The target was the YbjN domain-containing protein from Eubacteriales.

Target sequence: MDFEKRKFEVMDSLRDADLLESFDILEDDHQALLLRTYQKIDETQAHCIISIIMSSDSAYSLIYYVFAKLADFSKQSTIIEFLNKLNNDSILMKYYIDEQNHIVGAINYIGIDTNFNSSEFINLMEIGFSEIIDAYNKIKNLI

Starting nanobody, numbered sequentially along the chain: QVQLQESGGGLVQPGGSLRLSCAASGTGASLDHAGWYRQAPGKERELVASIYPFDETYYAESVEGRFTISRDNVKNTLYLQMNSLKPEDTAMYYCRDGDSNSWGQGTQVTVSS

The predicted pose of the binder on its target:
């Protein structure tokens, strides 16, 4: 009941922001919601994958950004040092290299029942994307 | 405008293989965000596989391990390699470009003995 309500409210908030049609609905069942879209970073050729991940057995809803890939492994230490600097400066985002060598940012939103606010959640996604644009512009010459 | 043309469908026996192709043309045709969908008679169109930048992919549970999505950026063509085909894979298969929200006309895949 509560999870189905959270899913509906997230999709409704995306619709109200004119964003829902840009998202693929990859999973939508009683246990999970996985929404994914792709956005270009401003007027560059750079890309960002944005995923919204929700689960019925978790109080966390995740916004996950993939904005680069570590293709040249010799640059790993330099990239890790840079991500540490981004993490020191960020209030909102966790930056890391994932198991597929993607350079990613993640936001965890905690809320269920009356504490879940879908408008705040979607606002965090949009604010997070603005931070990703800045992060990409700082890292693009290292990758 | 992006134009999409599917090919490669046909009749195949259970356990067989087919490779679908989707040629994209027109201004802005990049297939950075693209996918394959299918629709069986009397059913809703469903996602089969999608591909994103950084070679991120997603597969419906019903086809994972059997189907492979890929693209050739030089030929501007999206592919779906379908192995171990089953009768329940019988459907019209459609290619979609996510950036332009364009669809092809579809190619029929029929799996029967």
């Amino acid at each position: 009941m509560d999870f189905e309500k959270r899913k509906f409210e997230v999709m409704d908030s995306l619709r109200d922001a004119d964003l829902l049609e840009s998202f693929d609905i990859l999973e939508d069942d009683h246990q999970a919601l996985l929404l994914r879209t792709y956005q270009k970073i401003d007027e560059t050729q750079a890309h960002c994958i944005i995923s919204i991940i929700m689960s019925s057995d978790s109080a966390y809803s995740l916004i996950y950004y993939v904005f680069a890939k570590l293709a040249d492994f010799s640059k790993q230490s330099t990239i890790i040092e840079f991500l540490n600097k981004l993490n020191n400066d960020s209030i909102l985002m966790k930056y890391y290299i994932d198991e597929q060598n993607h350079i990613v940012g993640a936001i965890n939103y905690i809320g269920i029942d009356t504490n879940f606010n879908s408008s705040e959640f979607i606002n965090l996604m949009e604010i997070g994307f603005s931070e990703i644009i800045d992060a990409y512009n700082k890292i693009k010459n290292l990758i | 405008q992006v134009q999409l043309q599917e090919s490669g469908g046909g009749l195949v026996q259970p356990g067989g293989s087919l490779r679908l192709s989707c040629a994209a043309s027109g201004t802005g045709a990049s297939l950075d965000h693209a996918g394959w969908y299918r629709q069986a008679p009397g059913k809703e169109r469903e996602l089969v596989a999608s591909i994103y930048p950084f070679d991120e992919t997603y597969y419906a549970e019903s086809v994972e391990g059997r189907f492979t999505i890929s693209r050739d950026n030089v030929k501007n063509t999206l592919y779906l390699q379908m192995n171990s085909l089953k009768p329940e894979d019988t459907a019209m298969y459609y290619c979609r470009d996510g950036d332009s929200n364009s669809w092809g006309q579809g190619t029929q895949v029929t799996v029967s003995s």

All structures and binding outcomes here came from computed predictions, and none was measured.

The first mutant had phenylalanine in place of His33 in the nanobody's CDR1 and aspartate in place of Tyr58 in CDR2. Due to these substitutions, the predicted interaction was severely undermined, and no reliable bound arrangement emerged. His33 had hydrogen-bonded to target Asp24, which phenylalanine cannot do. Tyr58 had rested against target Leu26, Glu27 and Leu34 and hydrogen-bonded to the Leu26 backbone, whereas aspartate would bring a short, negative side chain near Glu27. Either change could have been responsible.

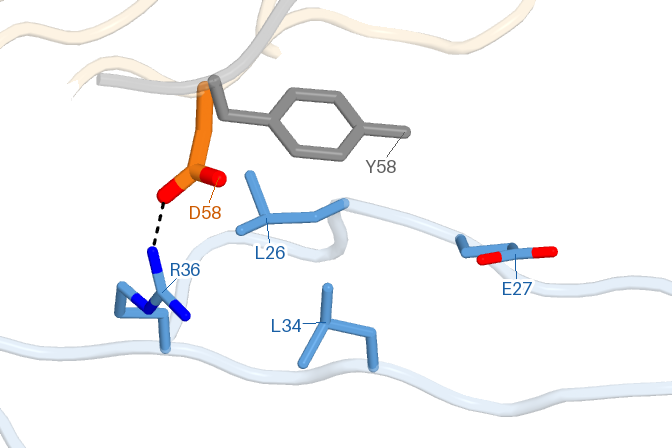
Aspartate in place of Tyr58 beside target Leu26, Glu27, Leu34 and Arg36, with the old side chain gray, the new one orange and target residues blue. Here and below, any dashes link polar atoms that lie close in one sampled model; some don't hold up in repeat predictions, and the text doesn't count them.

The next mutant carried alanine in place of Ser50 and threonine in place of Tyr58, both in CDR2. According to the prediction, it bound far worse than the running best, still the starting design. The model could not place it with confidence. Ser50 had only grazed target Leu26, so the loss of the broad tyrosine ring seemed the likelier cause, although the pair was not separated.

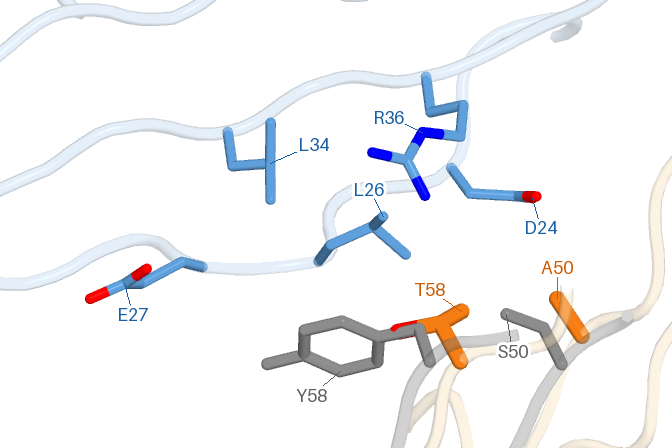
Threonine in place of Tyr58 and alanine in place of Ser50, with target Asp24, Leu26, Glu27, Leu34 and Arg36.

Relative to the running best, leucine in place of Asp99 in CDR3 probably bound about the same. Leucine lay against target Tyr38 as aspartate had, suggesting that this contact did not require a charge. Elsewhere, the binder's Ser50 gained a hydrogen bond to target Asp24, while its Tyr58 lost contact with target Glu27 and Leu34. Asp99 was retained.

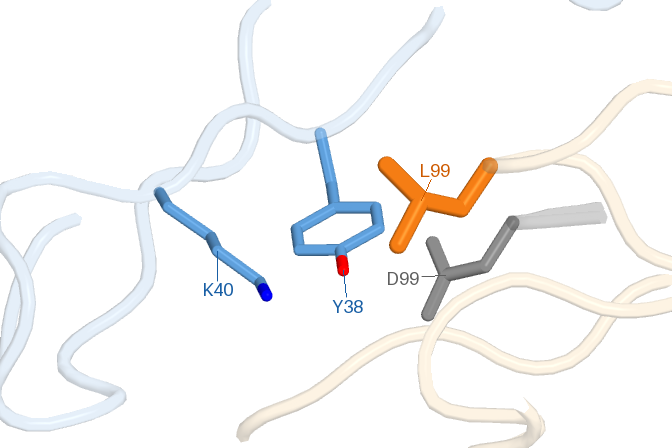
Leucine in place of Asp99, with target Tyr38 and Lys40.

Due to methionine in place of Tyr58, this time alone, the modelled interaction was greatly weakened. No dependable complex was obtained. Methionine could in principle suit target Leu26 and Leu34, but it has neither a flat ring nor a hydroxyl for the Leu26 backbone. Hydrophobicity alone was apparently insufficient.

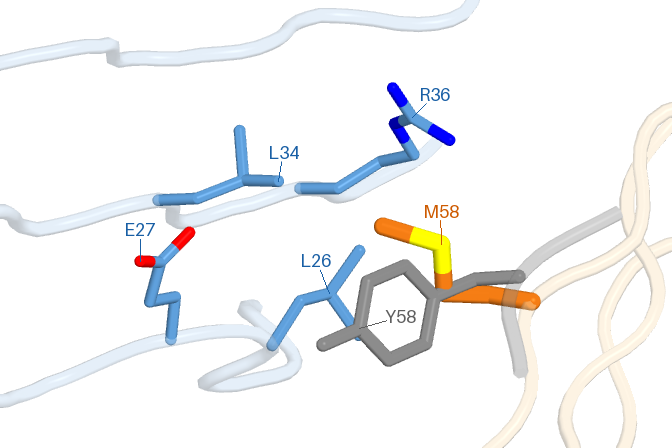
Methionine in place of Tyr58, with target Leu26, Glu27, Leu34 and Arg36.

According to the prediction, the mutant with aspartate in place of Phe54 in CDR2 bound far worse than the running best. Its position on the target was left uncertain. Phe54 had nestled among target His47, Ile49, Val66, Phe67, Ala68 and His102, with a backbone hydrogen bond to His102. A carboxylate in this largely nonpolar patch would probably give up water without finding compensating partners.

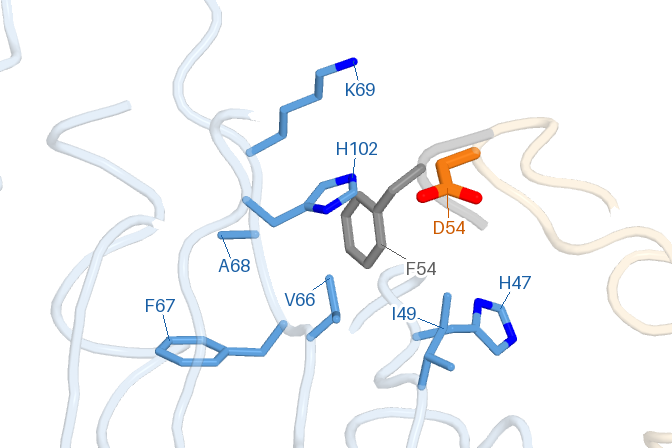
Aspartate in place of Phe54, with target His47, Ile49, Val66, Phe67, Ala68, Lys69 and His102.

Relative to the running best, glutamate in place of His33 together with glycine in place of Asp99 was predicted to bind far worse. Again there was no trustworthy complex to inspect. Glutamate would set a negative charge beside target Asp24, where histidine had made a hydrogen bond, and glycine would remove a side chain from target Tyr38. Both were plausible costs.

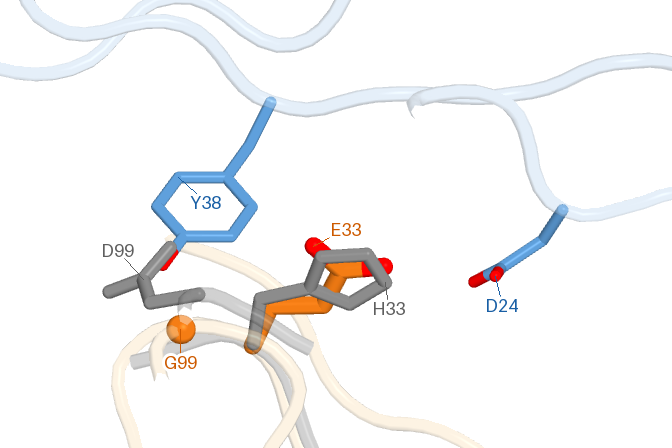
Glutamate in place of His33 and glycine in place of Asp99, with target Asp24 and Tyr38.

Due to tyrosine in place of Glu56 in CDR2, the predicted interaction was reinforced. Glutamate had touched target Ile49 and His102. Tyrosine kept those contacts and reached target Arg36 and Val66, while the binder's Phe54 picked up target Lys69. An aromatic ring can cover aliphatic side chains and lie against an arginine, which may explain why it suited this surface. This mutant became the running best.

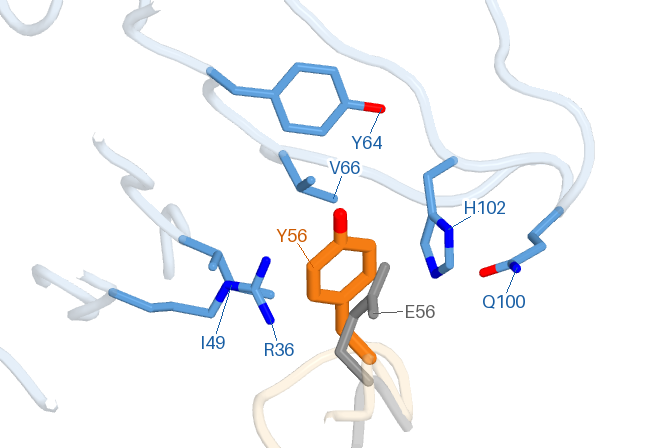
Tyrosine in place of Glu56, with target Arg36, Ile49, Tyr64, Val66 and His102.

According to the prediction, the mutant with only glycine in place of Asp99 bound worse than the new running best. In that design, Asp99 both leaned on target Tyr38 and hydrogen-bonded to it, whereas glycine made no lasting contact. The binder's Asp32 gained contact with Tyr38, and its Phe54 lost target Lys69. Given the earlier tolerance of leucine, having a side chain against Tyr38 seemed to matter more than its charge, though glycine may also have loosened the loop.

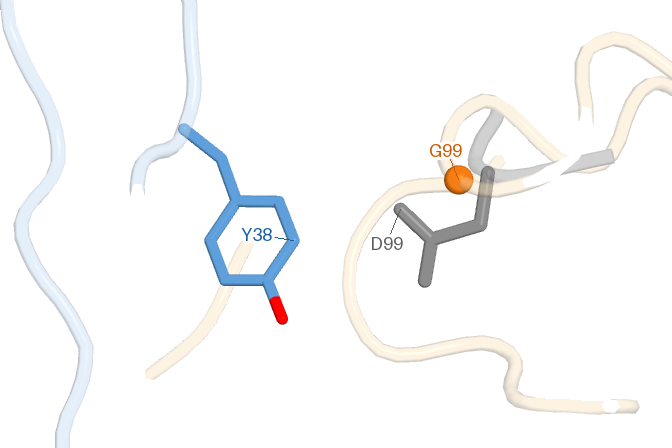
Glycine in place of Asp99, with target Tyr38.

Relative to the running best, tryptophan in place of Tyr52 in CDR2 was expected to bind far better. Tyrosine had hydrogen-bonded to target Asp24 and touched Arg36 and Ile49. Tryptophan gave up that bond but spread across target Asp24, Leu26, Arg36, Thr37, Tyr38 and Ile49. The binder's framework residue Leu47 also met target Leu26, while its Phe54 no longer lay against target His102. Wider coverage of the target's strands by the larger ring presumably outweighed the losses. Trp52 joined Tyr56 in the running best.

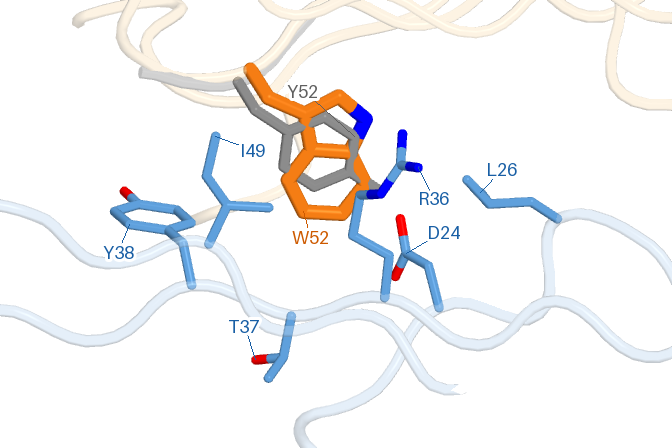
Tryptophan in place of Tyr52, with target Asp24, Leu26, Arg36, Thr37, Tyr38 and Ile49.

Due to lysine in place of Tyr58, the computed interaction was sharply undermined. Lysine still touched target Leu26 and Glu27, and replaced the tyrosine's hydrogen bond to Glu27 with a salt bridge. However, the Leu34 contact and the bond to the Leu26 backbone disappeared, as did the contact between binder Phe54 and target Lys69. A complementary charge apparently could not substitute for the tyrosine's shape and hydroxyl, in keeping with the other replacements here.

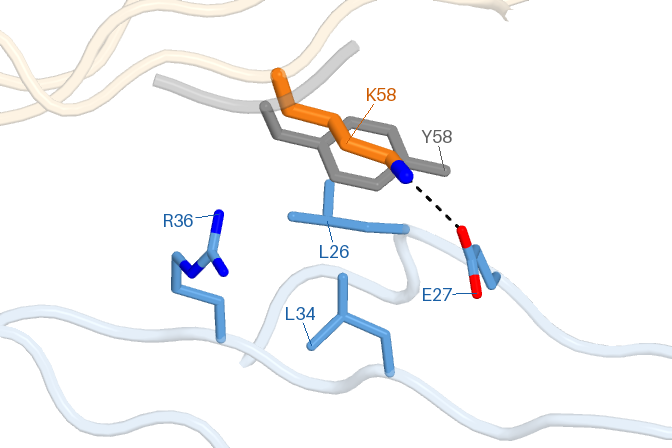
Lysine in place of Tyr58, with target Leu26, Glu27, Leu34 and Arg36.

According to the prediction, the mutant with phenylalanine in place of His33, now on its own, bound far worse than the running best. It yielded no convincing bound structure. Histidine had touched target Tyr38 and hydrogen-bonded to Asp24. Phenylalanine preserved a ring but had no polar atoms for the carboxylate. Like the earlier glutamate, it could not normally donate a side-chain hydrogen bond, which pointed to a need for a donor.

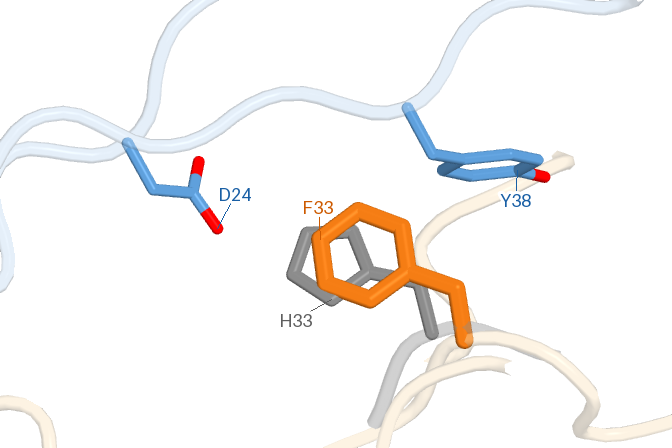
Phenylalanine in place of His33, with target Asp24 and Tyr38.

Relative to the running best, proline in place of Tyr56 probably bound far worse. The model did not settle on a binding mode. Proline would be too short to reproduce the tyrosine's contacts with target Arg36, Ile49, Val66 and His102. Its constrained backbone might also have distorted CDR2, which carried much of the interface.

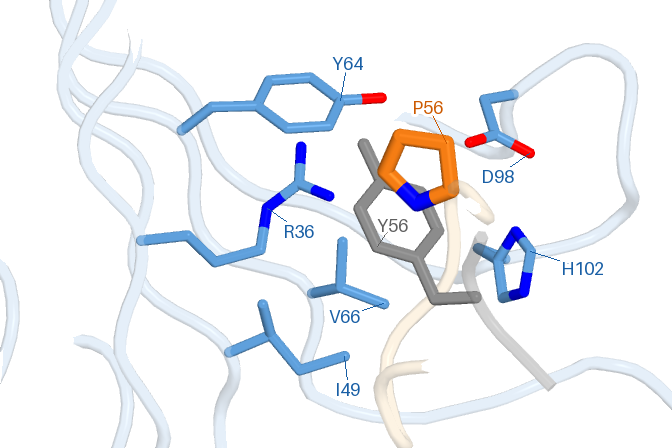
Proline in place of Tyr56, overlaid on the earlier design's pose, with target Arg36, Ile49, Tyr64, Val66, Asp98 and His102.

Due to arginine in place of Ser50 and asparagine in place of Asp99, the predicted interaction was heavily undermined. No credible placement was found. Asparagine is close to aspartate in size and could in principle still hydrogen-bond to target Tyr38. Arginine is much bulkier than the serine that had brushed target Leu26, so crowding was a reasonable but unconfirmed explanation.

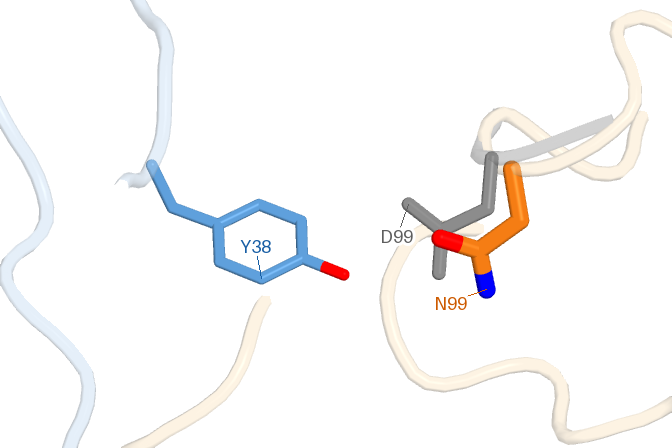
Asparagine in place of Asp99, overlaid on the earlier design's pose, with target Tyr38.

According to the prediction, the mutant with aspartate in place of Ser50 and tyrosine in place of Phe54 bound better than the running best. Tyr54 lost the contact with target Ile49 but kept the rest, and added hydrogen bonds to the backbones of target His47 and Phe67. Asp50 sat near the like charge of target Asp24, which would ordinarily be unfavorable. The new bonds offered a possible explanation, but neither substitution was tested alone. Both were carried forward.

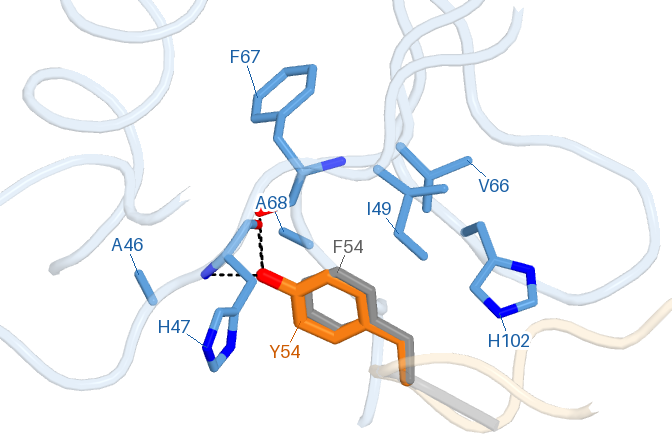
Tyrosine in place of Phe54, with target Ala46, His47, Ile49, Val66, Phe67, Ala68 and His102.

Relative to this running best, leucine in place of Tyr54 probably bound about the same. Leucine kept the contacts with target Val66, Phe67 and Ala68 and the backbone hydrogen bond to His102. It lost the contacts with target His47 and Lys69, along with the tyrosine's added hydrogen bonds. Those bonds therefore seemed dispensable, leaving the previous gain poorly explained. Set beside the aspartate result, this suggested that nonpolar bulk was the main requirement. Tyr54 stayed.

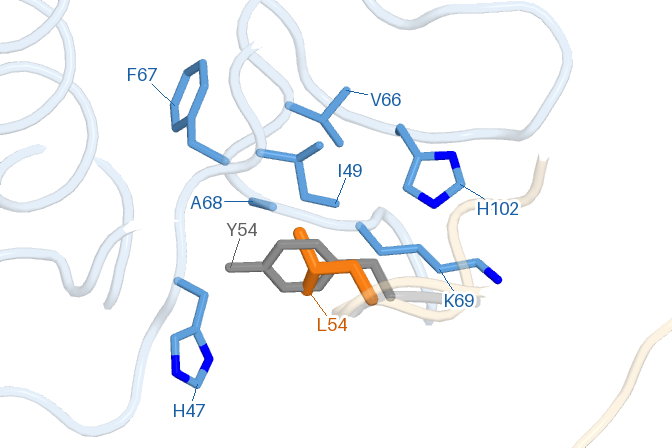
Leucine in place of Tyr54, with target His47, Ile49, Val66, Phe67, Ala68, Lys69 and His102.

Due to histidine in place of Tyr56 and serine in place of Arg96 in CDR3, the modelled interaction was much weakened. Histidine retained the contacts with target Arg36, Ile49, Val66 and His102 and added a hydrogen bond to Arg36. Serine lost the arginine's salt bridge to target Asp24 and made no steady contact. That loss was the likelier cause, perhaps aggravated by the binder's Asp50 lying near Asp24, although the smaller ring at position 56 could not be excluded.

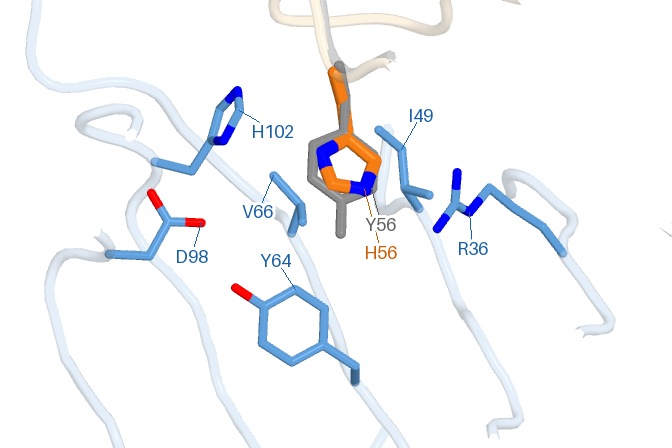
Histidine in place of Tyr56, with target Arg36, Ile49, Tyr64, Val66, Asp98 and His102.

The best design overall combined Asp50, Trp52, Tyr54 and Tyr56, all in CDR2. It had a confidently modelled interface and was predicted to bind far better than the starting nanobody.

Final sequence: QVQLQESGGGLVQPGGSLRLSCAASGTGASLDHAGWYRQAPGKERELVADIWPYDYTYYAESVEGRFTISRDNVKNTLYLQMNSLKPEDTAMYYCRDGDSNSWGQGTQVTVSS

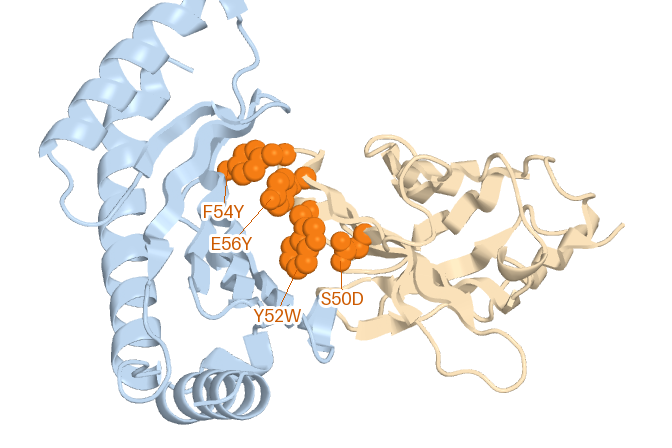
The whole final complex, with the target pale blue, the binder pale orange and the side chains that differ from the start shown as orange spheres.

The predictions favored broad aromatic coverage of the target's strands by CDR2. This meant tryptophan at binder position 52, spanning target Leu26, Arg36, Tyr38 and Ile49, and tyrosine at 56, against Arg36, Ile49, Val66 and His102. Position 54 suited a sizeable hydrophobic group beside target Val66, Phe67 and Ala68, with leucine serving about as well as tyrosine. Position 58 did best with its original tyrosine over target Leu26, Glu27 and Leu34.

On the polar side, the predictions favored keeping the binder's His33 as a hydrogen-bond partner for target Asp24, probably Arg96 as its counter-charge, and a side chain at 99 against target Tyr38. They argued against aspartate at 54, proline at 56, glycine at 99, phenylalanine at 33 and every replacement tried for Tyr58, even one that formed a salt bridge. Asp50 was accommodated, but its own benefit was never established.